Biochemist: The target is a bacterial DUF433 domain-containing protein, or possibly one domain of it.

Target sequence: MAKTSPVSVRLSPELLEEIEREARRTARPASRVIQSVLKEGVRMRRCPGIVFTAGPTGRRATVAGSGIDVWEVVRVYKSCKKDFAALSKALPQLSRPQLEAALYYYGCYPDEIEDRLKSEEESFNELSSRPFMQRFRV

Starting minibinder: MSFLIEILGMMNEKERRKALVRLRALFDFYASGKGGMSKENLMDRMKFIVFRYLYASVKERERERERER

In silico complex, binder last:
Amino acid sequence: MAKTSPVSVRLSPELLEEIEREARRTARPASRVIQSVLKEGVRMRRCPGIVFTAGPTGRRATVAGSGIDVWEVVRVYKSCKKDFAALSKALPQLSRPQLEAALYYYGCYPDEIEDRLKSEEESFNELSSRPFMQRFRV
Amino acid sequence: MSFLIEILGMMNEKERRKALVRLRALFDFYASGKGGMSKENLMDRMKFIVFRYLYASVKERERERERER
Repeated sequence: MAKTSPVSVRLSPELLEEIEREARRTARPASRVIQSVLKEGVRMRRCPGIVFTAGPTGRRATVAGSGIDVWEVVRVYKSCKKDFAALSKALPQLSRPQLEAALYYYGCYPDEIEDRLKSEEESFNELSSRPFMQRFRV
Repeated sequence: MSFLIEILGMMNEKERRKALVRLRALFDFYASGKGGMSKENLMDRMKFIVFRYLYASVKERERERERER
């Protein structure tokens, strides 16, 4: 079983130069850029309408053209007891195809989205618990 | 509304500018009337935006302190 074997590819000089430029721009090793781009590329091909963006809490799957992350759509979806009509009313800025794209991505990568939801909730709770935030409690 | 302004004031300038872009886009969508967004939904979304960017600003400040040690 070759599940852990390395895979080698030959890159054209032009592509390698583009990768190295991106590595310098993001202050990351070229190998990390390659891994990230391949993962995202595979996922975007599988899940039309999804892109990957840098955000305030890290890189994540985002509904293309919207500025709304997949995990955000899923958060609202769960709060609506997974009722699509209610989801659509709660996120009216997203079209039906955009909402469907987010939910399709969630179906393909549920552990990633669940981990993101947990991480985002933890970040919100941490910020809210800081003494300087007490006057903003609901 | 005043709490949103206070939170924006707590951010570093980089994150505040990003948050303002997101808030303006959200408000423009609301004002257009196209989606029928409620005022409550708008406020919830605005709070979510400012908290995310405040968090990023707080974490950046903590990283800066670690580099200065």

The structures are computed, and every statement about binding is a prediction from a modeled interface, not a measurement.

In the first trial, does F51Y make the binder hold the target more tightly than the starting design does?

Structural biologist: No, about as tightly, by prediction. F51, in the binder's third helix, rests against target F124, L127 and M133, and tyrosine does the same. The ring seems to do the work, with the hydroxyl adding little. We keep the starting design as the working design.

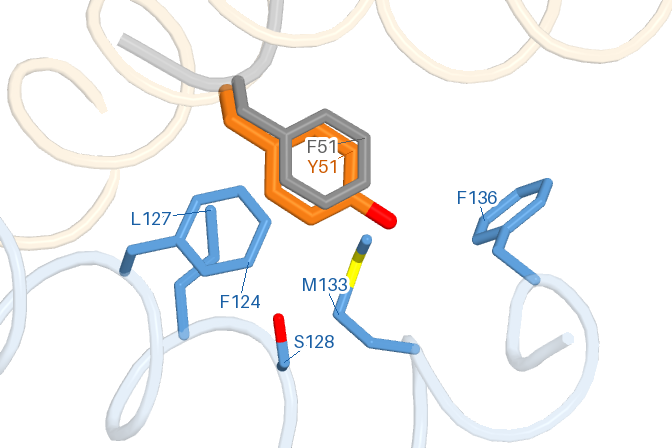
F51Y near target F124, L127 and M133, with the old side chain in gray, the new one in orange and target residues in blue. In every panel, a dashed line is a polar contact in that particular model; the description keeps to bonds found in a majority of the models.

Biochemist: What does R45Q do to the interaction?

Structural biologist: It is predicted to tighten it greatly. R45, also in helix 3, only grazes target I68, E72, L91 and Q93. Glutamine hydrogen-bonds to the target's A90 backbone and to Q93. A shorter, neutral amide that can both donate and accept hydrogen bonds apparently fits this loop region better than a long, charged side chain. R45Q enters the working design.

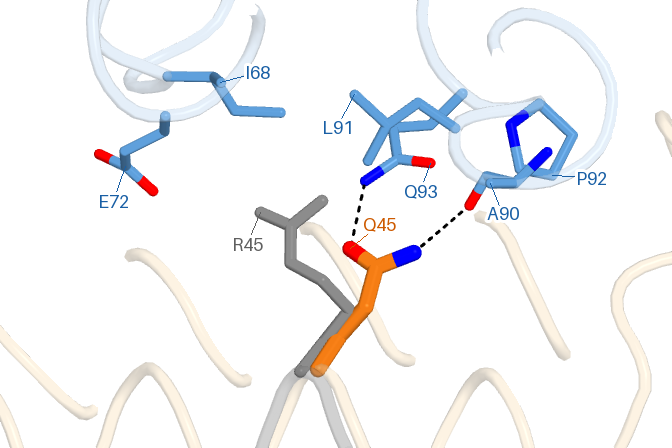
R45Q beside target E72, A90, L91 and Q93.

Biochemist: How does R22Y/F29I rank against that design?

Structural biologist: Far below it in predicted binding. Both positions are in helix 2, where R22 forms a salt bridge with target E72 and F29 lies against target P92 and Q93. The variant has no reliable pose, so its contacts are unknown. Losing the charge, the flat ring against proline, or both could be responsible. Neither replacement stays.

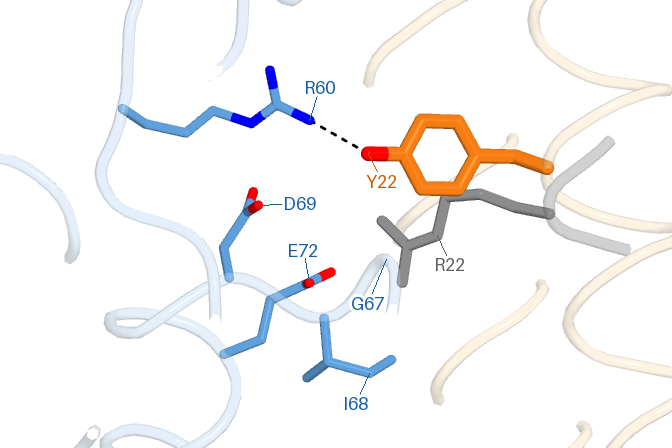
R22Y near target G67, D69 and E72.

Biochemist: Following R22Q/N41Q, how does the binder compare with the working design?

Structural biologist: It is expected to bind much worse, and again cannot be placed with confidence. Glutamine at 22 lacks the charge for a salt bridge to target E72. N41, in helix 3, hydrogen-bonds to the target's A90 backbone, and an extra methylene might push its amide out of position. Their effects cannot be separated, and both are dropped.

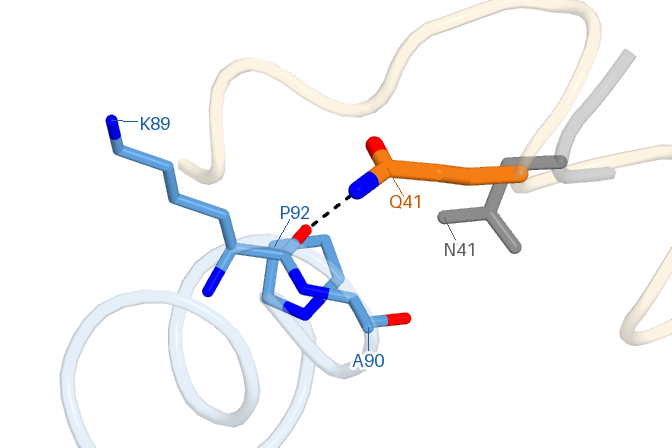
N41Q beside target K89, A90 and P92.

Biochemist: Would E15S/N41E/F51N be a step backward?

Structural biologist: Yes, predicted binding worsens sharply, with no trustworthy pose. E15, in helix 2, only brushes target P56, so there seems little to lose there. But glutamate at 41 cannot normally donate a hydrogen bond to the target's A90 backbone, and asparagine at 51 gives up a ring lying against target F124, M133 and F136. Either is a plausible cause. The working design stands.

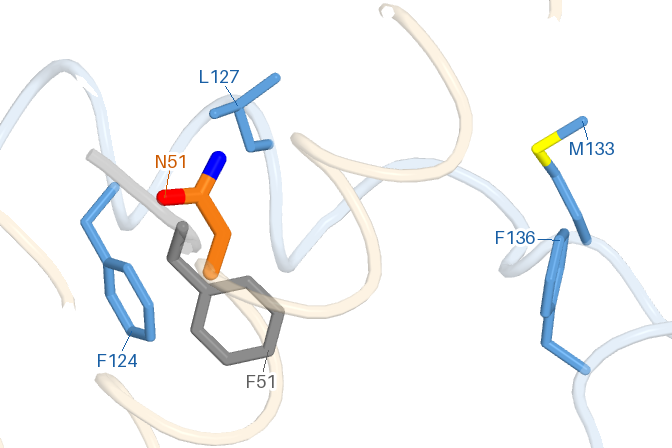
F51N near target F124, M133 and F136.

Biochemist: After R22N/E62L, does the binder bind more or less avidly?

Structural biologist: Far less avidly, the prediction says, and its placement is uncertain. The replacements remove the charges behind the salt bridges from R22 to target E72 and from E62, late in helix 3, to target R130. Every variant lacking R22 so far has fared badly, but each has carried another replacement too. We keep neither.

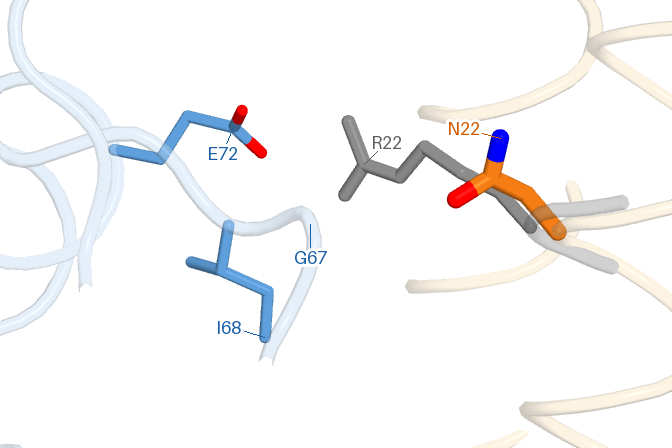
R22N near target G67, I68 and E72, with the variant laid onto the earlier design's pose.

Biochemist: Does the F3E/K47R/A56H variant bind more tightly than the working design?

Structural biologist: Yes, it is predicted to. In helix 1, E3 keeps the contact F3 had with target F136 and adds a hydrogen bond to the target's R137 backbone. In helix 3, K47 bonded to the backbone of target V138, whereas R47 bonds to that of R137. H56 touches target P56, as alanine did.

Elsewhere, binder R22 settles against target G67, binder R52 and Y53 leave target P56, and binder K59 no longer sits near the like-charged target R130. A better grip on the target's tail may help, though no replacement can be credited alone. All three are carried forward.

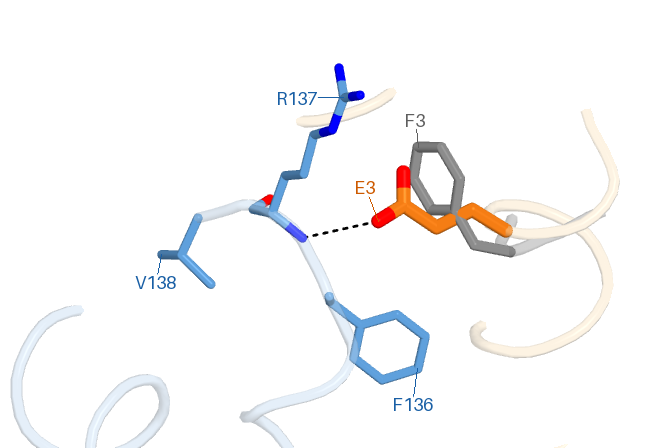
F3E beside target F136, R137 and V138.

Biochemist: What does D44S do to the interaction?

Structural biologist: Nothing notable; the modeled interaction holds. Neither side chain at this helix 3 position makes lasting contact with the target. Binder E3 loses its bond to the target's R137 backbone at no evident cost, suggesting that bond matters little. D44 stays.

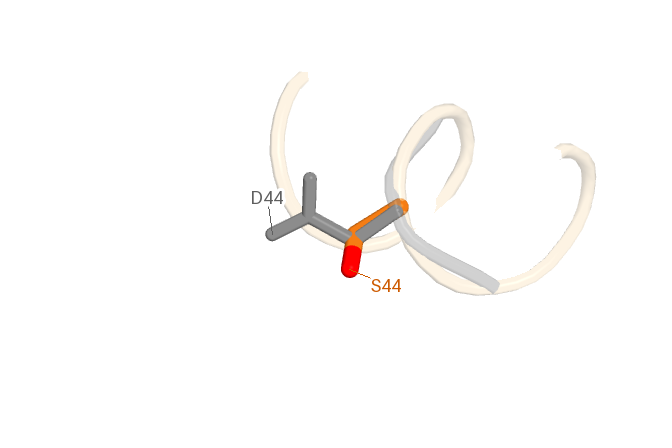
D44S, with no target residue close enough to be drawn.

Biochemist: Where does N41R rank?

Structural biologist: Below the working design in predicted binding. Asparagine's hydrogen bond to the target's A90 backbone disappears, while arginine lies against A90 and bonds to the backbone of target K89 instead. I infer that this spot suits a short amide, and that a long side chain bonding elsewhere is no substitute. We retain N41.

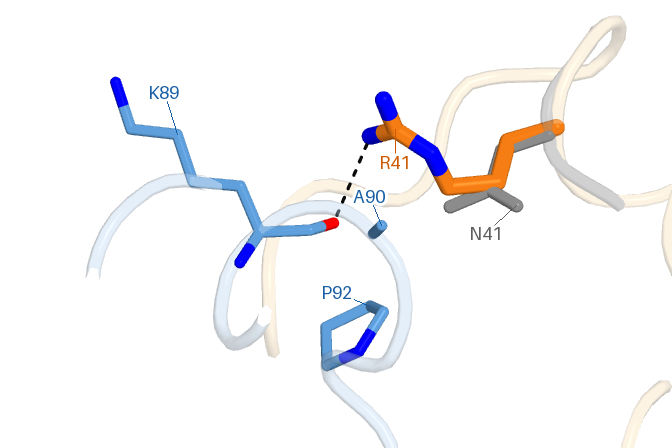
N41R beside target K89, A90 and P92.

Biochemist: How does the binder compare following Y55S?

Structural biologist: It is expected to bind comparably. Y55, in helix 3, covers target T57, S123 and L127 and hydrogen-bonds to S123. Serine only skims target S123, F124 and L127, and binder E3 again loses its backbone bond. The contacts do not explain why so much can go at so little cost. With no gain, Y55 remains.

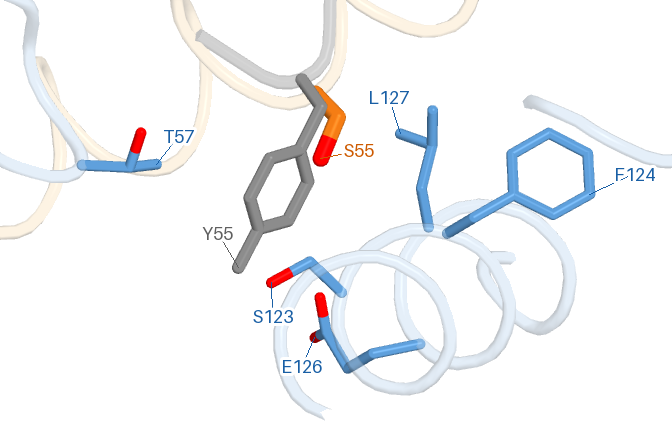
Y55S near target T57, S123, F124 and L127.

Biochemist: Would V58I set the binder back?

Structural biologist: No, the prediction is more like standing still. Both valine and isoleucine at this helix 3 position make only glancing contact with target L127, R130 and F132. Binder F51 picks up target L127, but the extra carbon at 58 seems to fill nothing important. V58 stays.

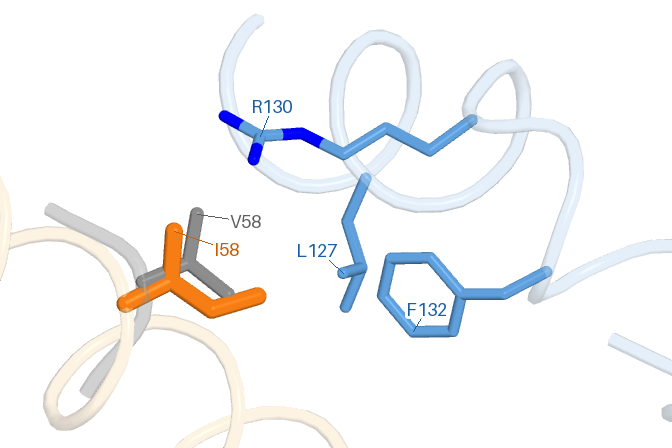
V58I near target L127, R130 and F132.

Biochemist: After N41I, is binding more or less avid?

Structural biologist: Less avid, as modeled. Isoleucine touches target A90, but its side chain cannot make asparagine's hydrogen bond to that backbone. Binder R22 also loses its packing against target G67. Arginine and isoleucine at 41 are very different, yet both forfeit the A90 bond, which suggests that bond is what counts. N41 is kept.

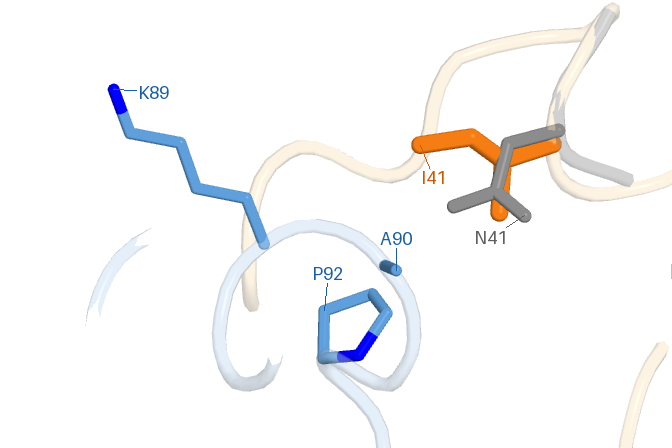
N41I beside target K89, A90 and P92.

Biochemist: Does E3I/E6M/F29Y bind more tightly than the working design?

Structural biologist: No, it is predicted to bind less tightly. In helix 1, I3 and M6 still lie against target F136, but E3's bond to the target's R137 backbone and E6's salt bridge with target R135 are gone. Y29 keeps the contacts with target P92 and Q93 and adds a hydrogen bond to the P92 backbone.

Binder R47 also loses its bond to target R137, and binder F51 leaves target F136. Losses along the target's arginine-rich tail may outweigh the new bond, though the three replacements are not separable. None is adopted.

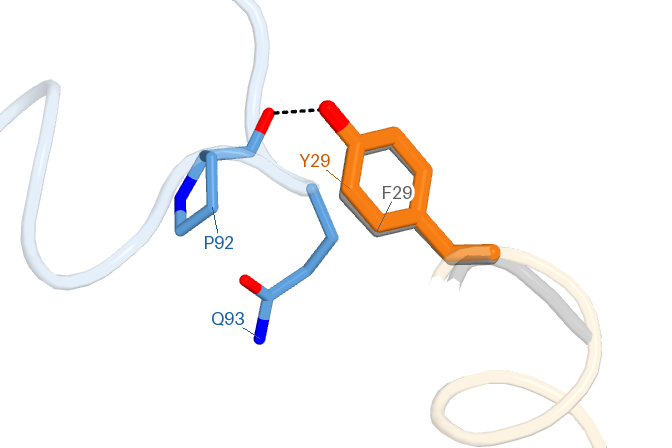
F29Y beside target P92 and Q93.

Biochemist: And what does L54I do to the interaction?

Structural biologist: It loosens it, according to the prediction. L54, in helix 3, reaches target L127 and M133, whereas isoleucine reaches only L127. Binder V58 gains contact with target R130 and F132, but binder F51 loses target F136 and binder R22 loses its packing on target G67. Isoleucine branches closer to the backbone, which probably spoils the fit in this hydrophobic patch. L54 remains.

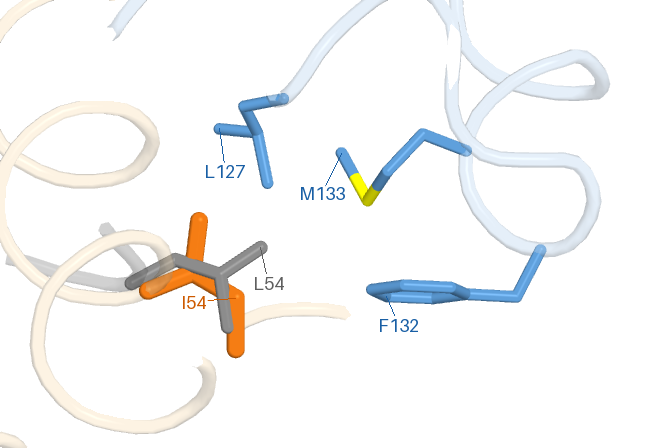
L54I near target L127, F132 and M133.

Biochemist: How should Q45R/Y55N be ranked?

Structural biologist: Far below the working design in predicted binding, and the binder adopts a different pose. Q45's hydrogen bonds to target A90 and Q93 vanish. Arginine instead forms a salt bridge with target E121 and lies against target F124 and the like-charged R75. N55 keeps no stable contact, losing tyrosine's hold on target T57, S123 and L127.

Since R45Q alone helped greatly and Y55S was tolerated, I suspect position 45, although asparagine at 55 is untested alone. Both replacements are discarded.

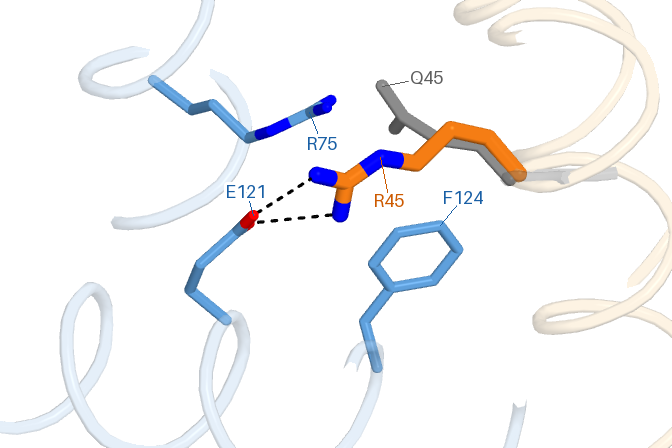
Q45R near target R75, E121 and F124, with the old binder laid onto the new pose.

Biochemist: Following E15Y/R52H, how does the binder compare?

Structural biologist: It is expected to bind better than the working design. E15 scarcely met target P56, whereas Y15 lies against it and hydrogen-bonds to its backbone. R52, in helix 3, formed salt bridges with target D69 and E72 but sat near the positive target R60. H52 gives up those charge interactions, keeps target W71, adds T57 and hydrogen-bonds to E120.

Binder K14 and K18 now meet target P56, and binder Y53 meets target T57. Binder H56 leaves target P56, while E3's backbone bond and R22's packing on target G67 lapse. Closer packing around the target's P56–T57 loop may explain the gain, but the credit belongs to the pair. Both join the working design.

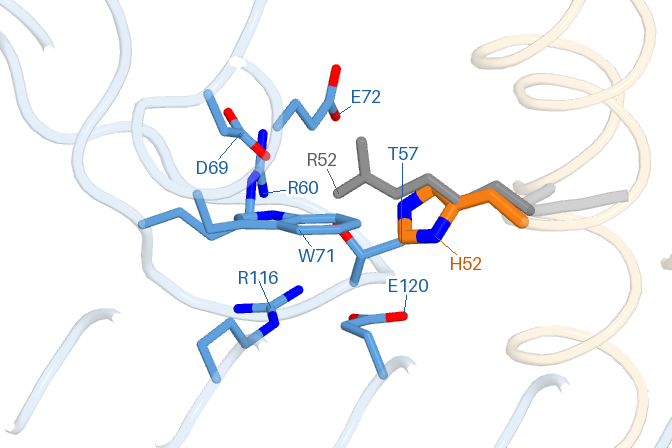
R52H among target T57, R60, D69, W71, E72 and E120.

Biochemist: Would F51Y be a step backward in this new setting?

Structural biologist: No, predicted binding stays about level. F51 now rests against target M133, F136 and V138. Tyrosine keeps M133, trades the others for target F124 and hydrogen-bonds to the target's R137 backbone. The gains and losses apparently cancel, so F51 stays.

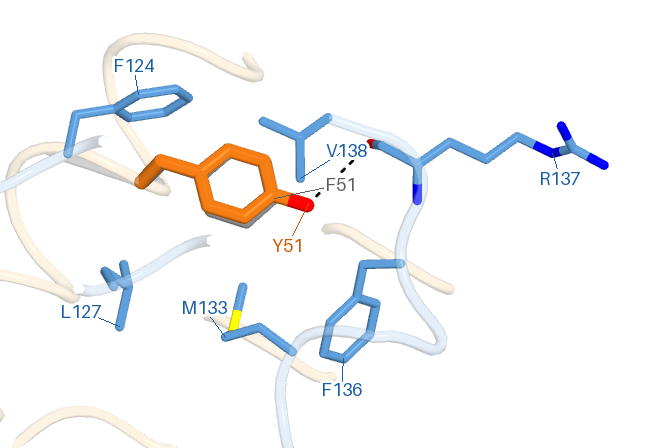
F51Y near target F124, M133, F136, R137 and V138.

Biochemist: Which design is best overall?

Structural biologist: The one carrying F3E/E15Y/R45Q/K47R/R52H/A56H. It has a confidently modeled interface and is predicted to bind far better than the starting design.

Final sequence: MSELIEILGMMNEKYRRKALVRLRALFDFYASGKGGMSKENLMDQMRFIVFHYLYHSVKERERERERER

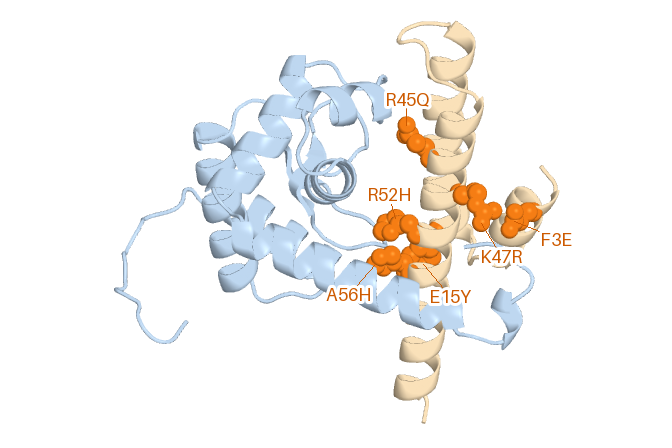
The whole final complex, with the target in pale blue, the binder in pale orange and side chains that differ from the start as orange spheres.

Biochemist: So what does this target want from a binder?

Structural biologist: The predictions most clearly favor neutral amides facing the target's A90–Q93 stretch: asparagine at binder position 41 and glutamine at 45. Binder F29 and M37 cover target P92 alongside them.

They also favor hydrophobic packing from helix 3, with leucine at 54 against target L127 and an aromatic ring, phenylalanine or tyrosine, at 51 against target M133. Binder F48 lies against target W71, while I7 and M10 cover target F136, though none of these three was varied.

Around that core, the favored design pairs binder R22 with target E72, E6 with target R135, and E62 with target R130. It sets Y15, H52 and H56 against the target's P56–T57 loop, with E3 and R47 along the target's tail. Support for these comes only from combined replacements. Positions 44, 55 and 58 tolerate the single replacements tried.

The predictions argue against arginine at 45, arginine or isoleucine at 41, isoleucine at 54 and, less directly, removing the charges that form the salt bridges at 6, 22 and 62.